# Antibody Fv variants against a VRR-NUC domain-containing protein

Target, a VRR-NUC domain-containing protein: MLEKTIEKKLHMGVKDLKCGALCLKFTSPGYNGVPDRIILLPGAKVIFAETKKPGEKERKRQEYVQSLFKGLGFEVYSTVDNPEYVNQIIERCKEVAEIELEKLCTS

Starting Fv, numbered sequentially along each chain: VH: QVQLVQSGAEVKKPGASVKVSCKGSGYNIAQFATHWVRQAPGQRLEWIGEIYPLFDEIKYNQKFKGRVTLTVDISASTAYMELSSLRSEDTAVYYCARAQLPDILVIWGQGTLVTVSS VL: DVVMTQSPLSLPVTPGEPASISCRSSQSLVNDRGYNYLNWYLQKPGQSPQLLIYGASKRVSGVPDRFSGSGSGTDFTLKISRVEAEDVGVYYCMQALQTPHTFGQGTKVEIK

All structures and binding effects described here are computed, and none is measured.

## Heavy-chain loops and the light-chain rim

Heavy F55Q is predicted to leave affinity for the target as it is. In CDR-H2, the phenylalanine rests against target K15, and glutamine keeps that contact, which suggests that an aromatic ring is not required here. The starting Fv remains the parent sequence, the best design so far and the one on which each mutant is built.

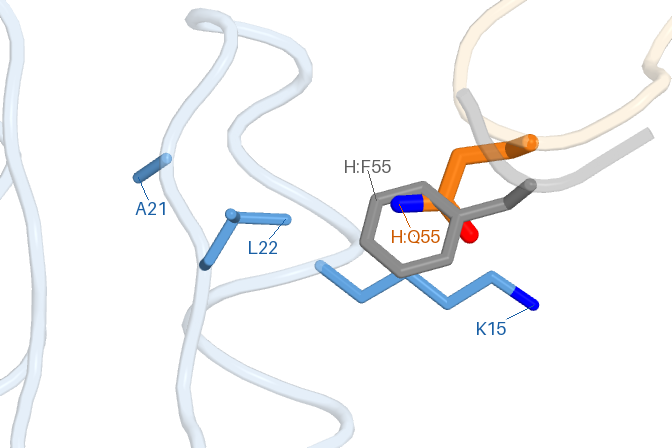
Heavy F55Q, with the old side chain in gray, the new one in orange and target K15, A21 and L22 in blue. Dashes in these pictures mark polar contacts in a single prediction; only those that persist from model to model count as bonds in the text.

Heavy Q100M is expected to bind about as well as the parent sequence. This CDR-H3 glutamine lies against target L101, and methionine extends the contact to target E102. Elsewhere, some packing is gained, but the salt bridge from heavy D103 to target K18 is among the losses. These effects may cancel, and the change is not kept.

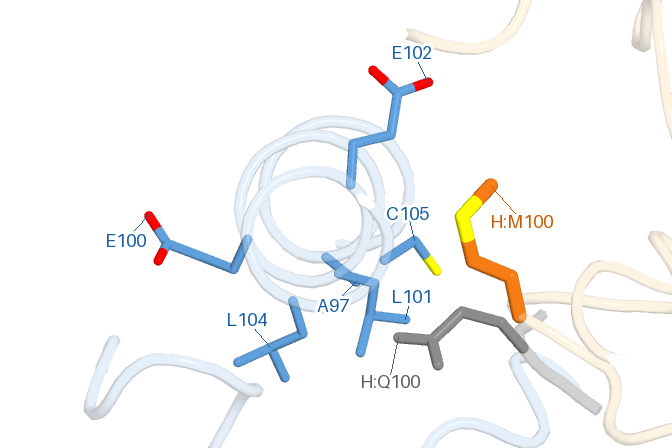
Heavy Q100M near target A97, L101, E102 and L104.

The mutant with light R33N roughly matches the parent sequence in modelled binding. The CDR-L1 arginine touches target N87 and forms a salt bridge with target E91. The shorter, neutral asparagine reaches only the glutamate but hydrogen-bonds to it, which may be an adequate substitute for the charge pair. Arginine stays.

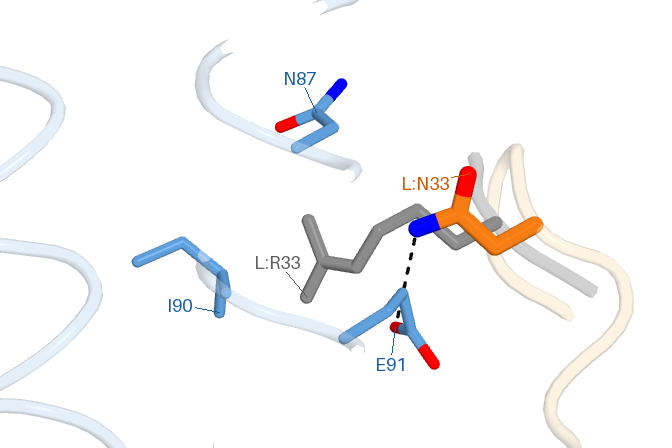
Light R33N beside target N87, I90 and E91.

For heavy Y52E, the prediction is reduced binding. The CDR-H2 tyrosine lies against target K18 and hydrogen-bonds to the backbone of target G20. Glutamate makes little contact with the lysine despite its opposite charge, and the bonds to target G20 from both this position and the heavy Q31 backbone disappear. This target loop appears to need the ring's surface and reach more than another acid, so tyrosine is retained.

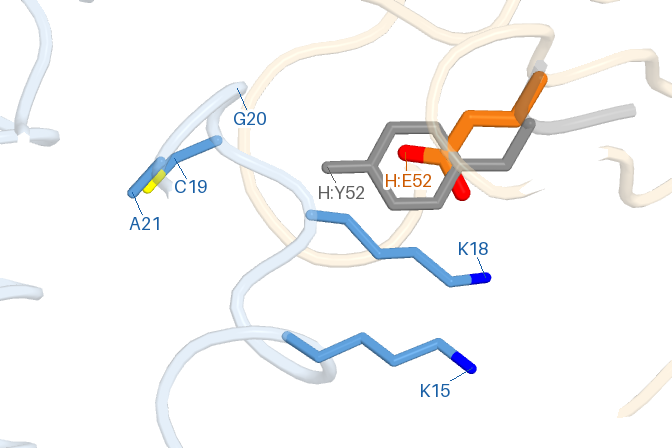
Heavy Y52E with target K15, K18, C19 and G20.

With heavy Q100D in place, computed binding is about the same. Aspartate still touches target L101. A backbone hydrogen bond forms between heavy L101 and target K18, while one between heavy Q31 and target G20 is lost, plausibly an even trade. The parent sequence is unchanged.

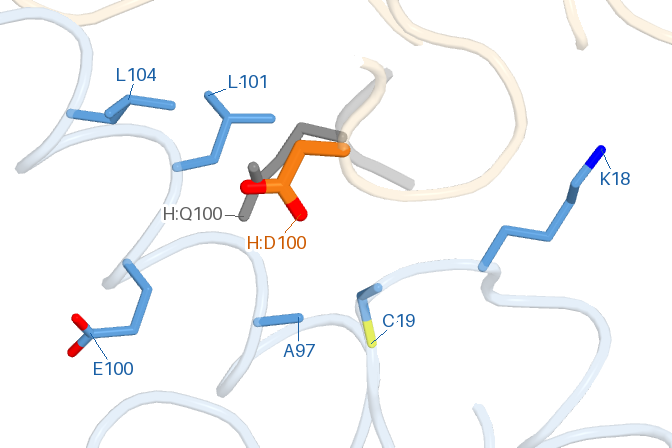
Heavy Q100D near target K18, A97, L101 and L104.

Overall, the light S61T mutant is predicted to bind much like the parent sequence. The CDR-L2 serine only grazes target E102, C105 and T106, whereas threonine, with its extra methyl group, settles against target T106. This small peripheral contact seems to add little and is not carried forward.

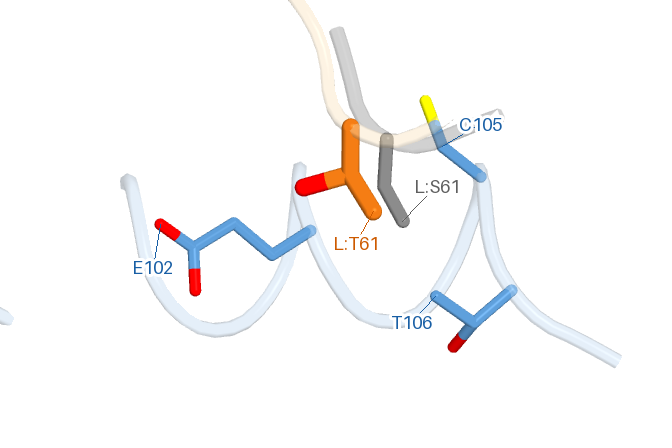
Light S61T beside target E102, C105 and T106.

## CDR-H1 and the region around CDR-L2

Heavy N28F improves predicted affinity for the target. Neither residue holds a steady target contact from this CDR-H1 position, so the effect is presumably indirect. Hydrogen bonds appear elsewhere: heavy Q100 to the backbone of target A97, heavy L101 to target K18 through their backbones, and light S61 to target E102. A like-charge approach between light K58 and target K94 also disappears. Each of these shifts occurs in an earlier mutant without benefit, however, so none alone explains the result. Heavy N28F enters the parent sequence.

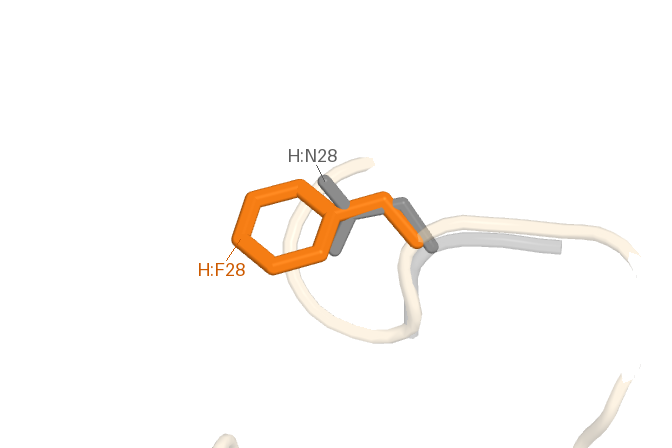
Heavy N28F, with no target residue close enough to be drawn.

Light Y54F is expected to make the Fv a far weaker binder than the parent sequence. This framework tyrosine sits against target E98 and L101 and hydrogen-bonds to target E102. Phenylalanine preserves the packing but lacks the hydroxyl needed for the bond. CDR-H3 also loses contacts with target K18. Because the two side chains differ only by the hydroxyl, its bond to the target helix is the likely key. The change is rejected.

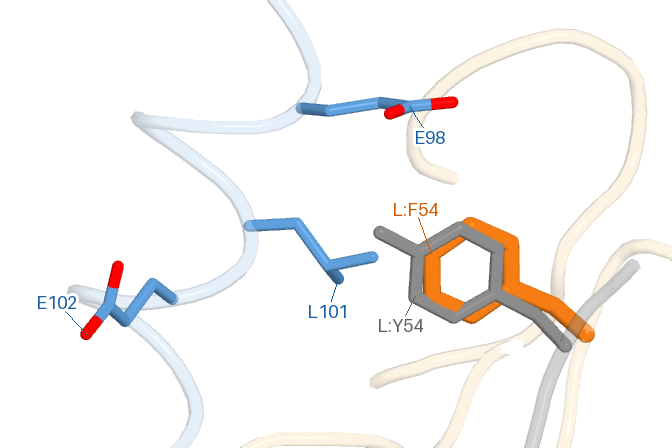
Light Y54F with target E98, L101 and E102.

The mutant with light R59K is about level with the parent sequence in computed binding. Arginine and lysine are both positive, and both merely brush target E102 from CDR-L2. The interface hardly differs, and arginine remains.

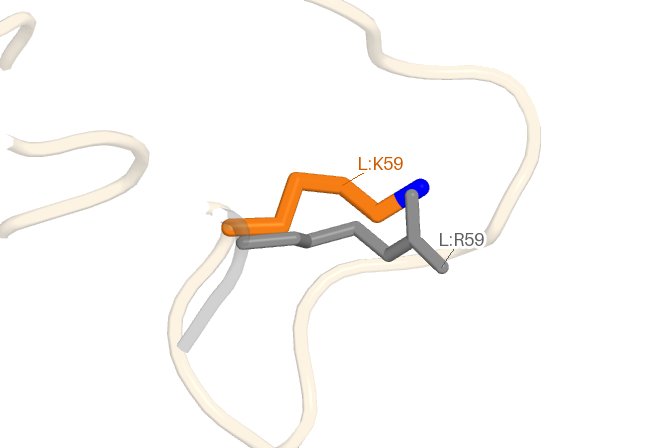
Light R59K, with no target residue near enough to appear.

## CDR-H2 and CDR-H3 around target K15 to K18

For heavy F55Q, now made alongside heavy N28F, the prediction is enhanced binding. Glutamine again keeps the contact with target K15, but this time it also hydrogen-bonds to that residue's backbone, which a phenylalanine side chain cannot do. The new bond may outweigh the loss of the salt bridge from heavy E57 to target K15 and of the bond from heavy Q100 to target A97. The same change is neutral in the starting Fv, so its value appears to depend on the surrounding sequence. It is carried forward.

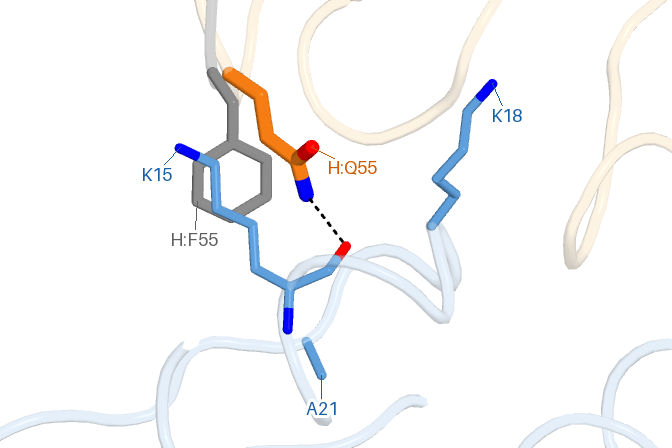
Heavy F55Q beside target K15, K18 and A21.

With heavy P102Y in place, the Fv is modelled to bind better. The CDR-H3 proline touches target L17 and K18. Tyrosine lies against target L17 and K94, spanning two helical segments, and forms a backbone-to-backbone hydrogen bond with target L17. Unlike proline, it has a backbone NH available for bonding, so either the main chain or the larger ring could account for the gain. Although the neighbouring heavy L101 loses its backbone bond to target K18, this mutant becomes the parent sequence.

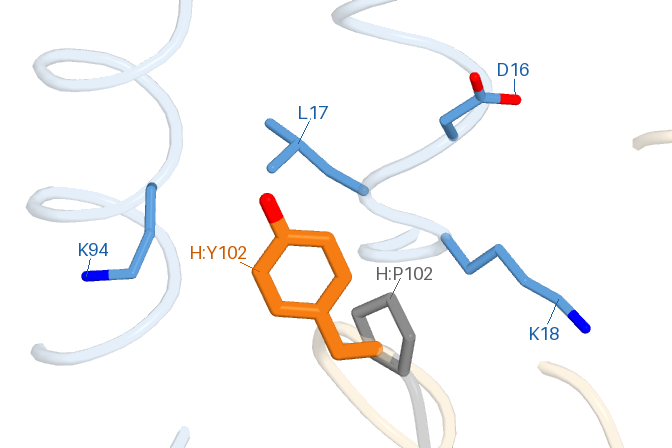
Heavy P102Y with target D16, L17, K18 and K94.

## Residues facing the target's C-terminal helix

Light R59Y leaves predicted affinity about where it is. Like arginine, tyrosine makes only marginal contact with target E102, so the ring apparently finds no useful surface. The change is set aside.

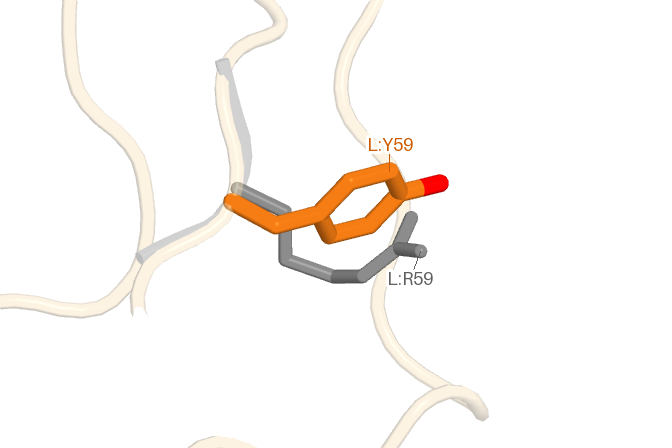
Light R59Y, with no target residue within drawing distance.

Light R59G is expected to bind about as strongly as the parent sequence. Removing the side chain leaves the same faint contact with target E102. Together with the lysine and tyrosine mutants, this suggests that the side chain here contributes little. Arginine is left in place.

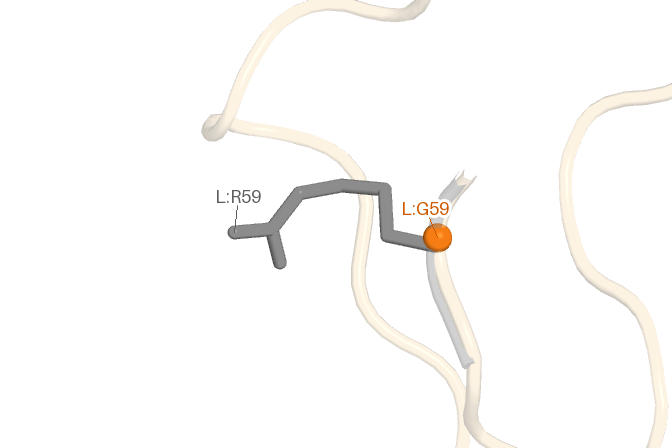
Light R59G, with no target residue close enough to be shown.

The mutant with light Y54I falls far below the parent sequence in modelled binding. Isoleucine keeps the contact with target L101 but loses both the packing against target E98 and the hydrogen bond to target E102. Heavy Y102 picks up contacts with target E98, while heavy Q55 loses its bond to target K15. Both replacements of light Y54 remove the bond to target E102, supporting the inference that hydrophobic contact alone is insufficient here. Tyrosine stays.

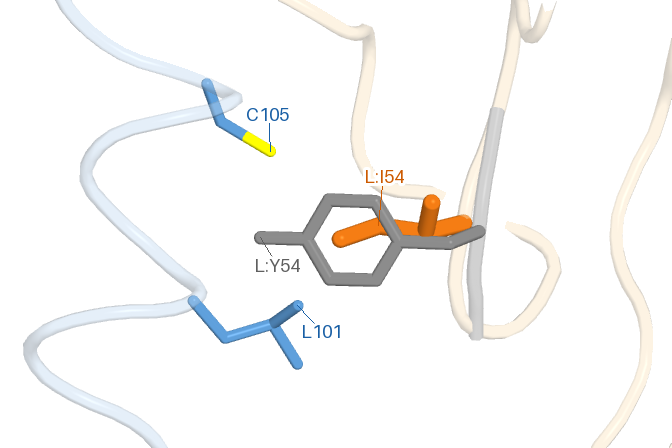
Light Y54I near target L101 and C105, with the old binder superimposed on the new pose.

For light S61Y, the prediction is essentially no effect on binding. In the current parent sequence, serine hydrogen-bonds to target E102 through both backbone and side chain. Tyrosine keeps the backbone bond and exchanges the other for packing against target T106, which may compensate. Serine is retained.

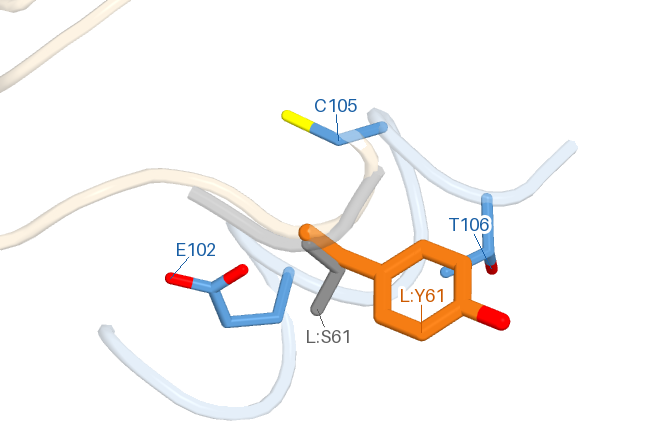
Light S61Y beside target E102, C105 and T106.

On balance, the heavy R98Y mutant is computed to bind about the same as the parent sequence. At the base of CDR-H3, both side chains lean on target L104, suggesting that this contact relies on nonpolar surface more than charge. The backbone bond between heavy L101 and target K18 returns without evident benefit, and the change is not adopted.

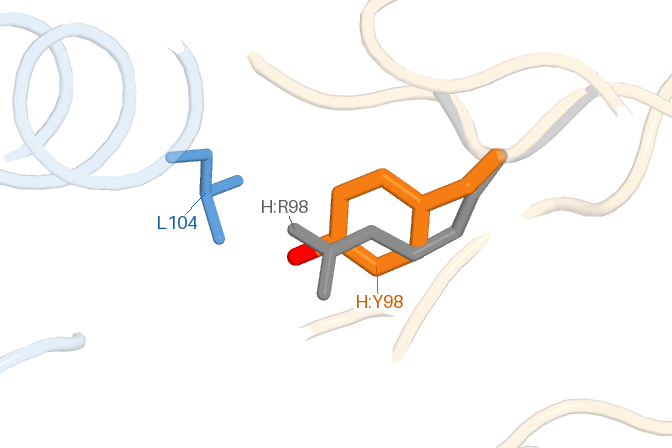
Heavy R98Y next to target L104.

## The whole interface

The best design of the series carries heavy N28F+F55Q+P102Y with an unchanged light chain. It ranks far above the starting Fv in predicted binding, and its interface is modelled with confidence.

Final Fv: VH: QVQLVQSGAEVKKPGASVKVSCKGSGYFIAQFATHWVRQAPGQRLEWIGEIYPLQDEIKYNQKFKGRVTLTVDISASTAYMELSSLRSEDTAVYYCARAQLYDILVIWGQGTLVTVSS VL: DVVMTQSPLSLPVTPGEPASISCRSSQSLVNDRGYNYLNWYLQKPGQSPQLLIYGASKRVSGVPDRFSGSGSGTDFTLKISRVEAEDVGVYYCMQALQTPHTFGQGTKVEIK

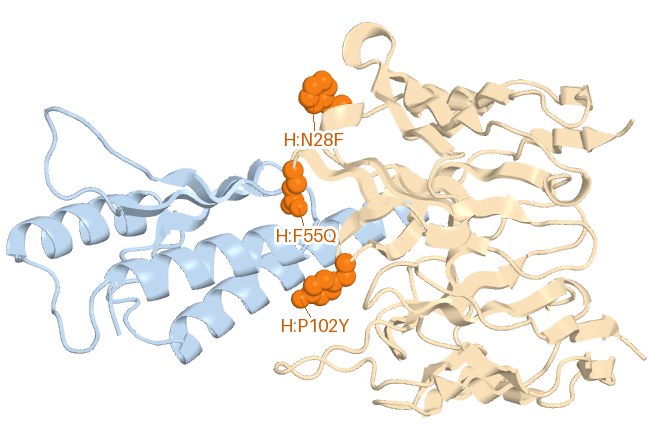
The final complex, with the target in pale blue, the binder in pale orange and side chains that differ from the start as orange spheres.

The predictions favor a binder that holds both the target segment from K15 to L22 and the C-terminal helix. At the first site, they favor tyrosine at heavy 52 to cover target K18 and bond to the backbone of target G20, while the acidic heavy E50 and D103 pair with the lysine. Glutamine at heavy 55 and tyrosine at heavy 102 add bonds to the target backbone. Both are favored in a sequence with phenylalanine at heavy 28, whose own benefit has no direct contact to explain it.

Along the helix, the strongest predicted preference is for tyrosine at light 54, with its ring against target E98 and L101 and its hydroxyl bonded to target E102. The nonpolar heavy L101, I104 and V106 line the same helix, and light K58 pairs with target E98, although none of these four is varied here. Heavy 98 and 100 and light 33, 59 and 61 tolerate the replacements tried but gain nothing evident from them. The changes the predictions argue against are glutamate at heavy 52 and, above all, a purely hydrophobic side chain at light 54.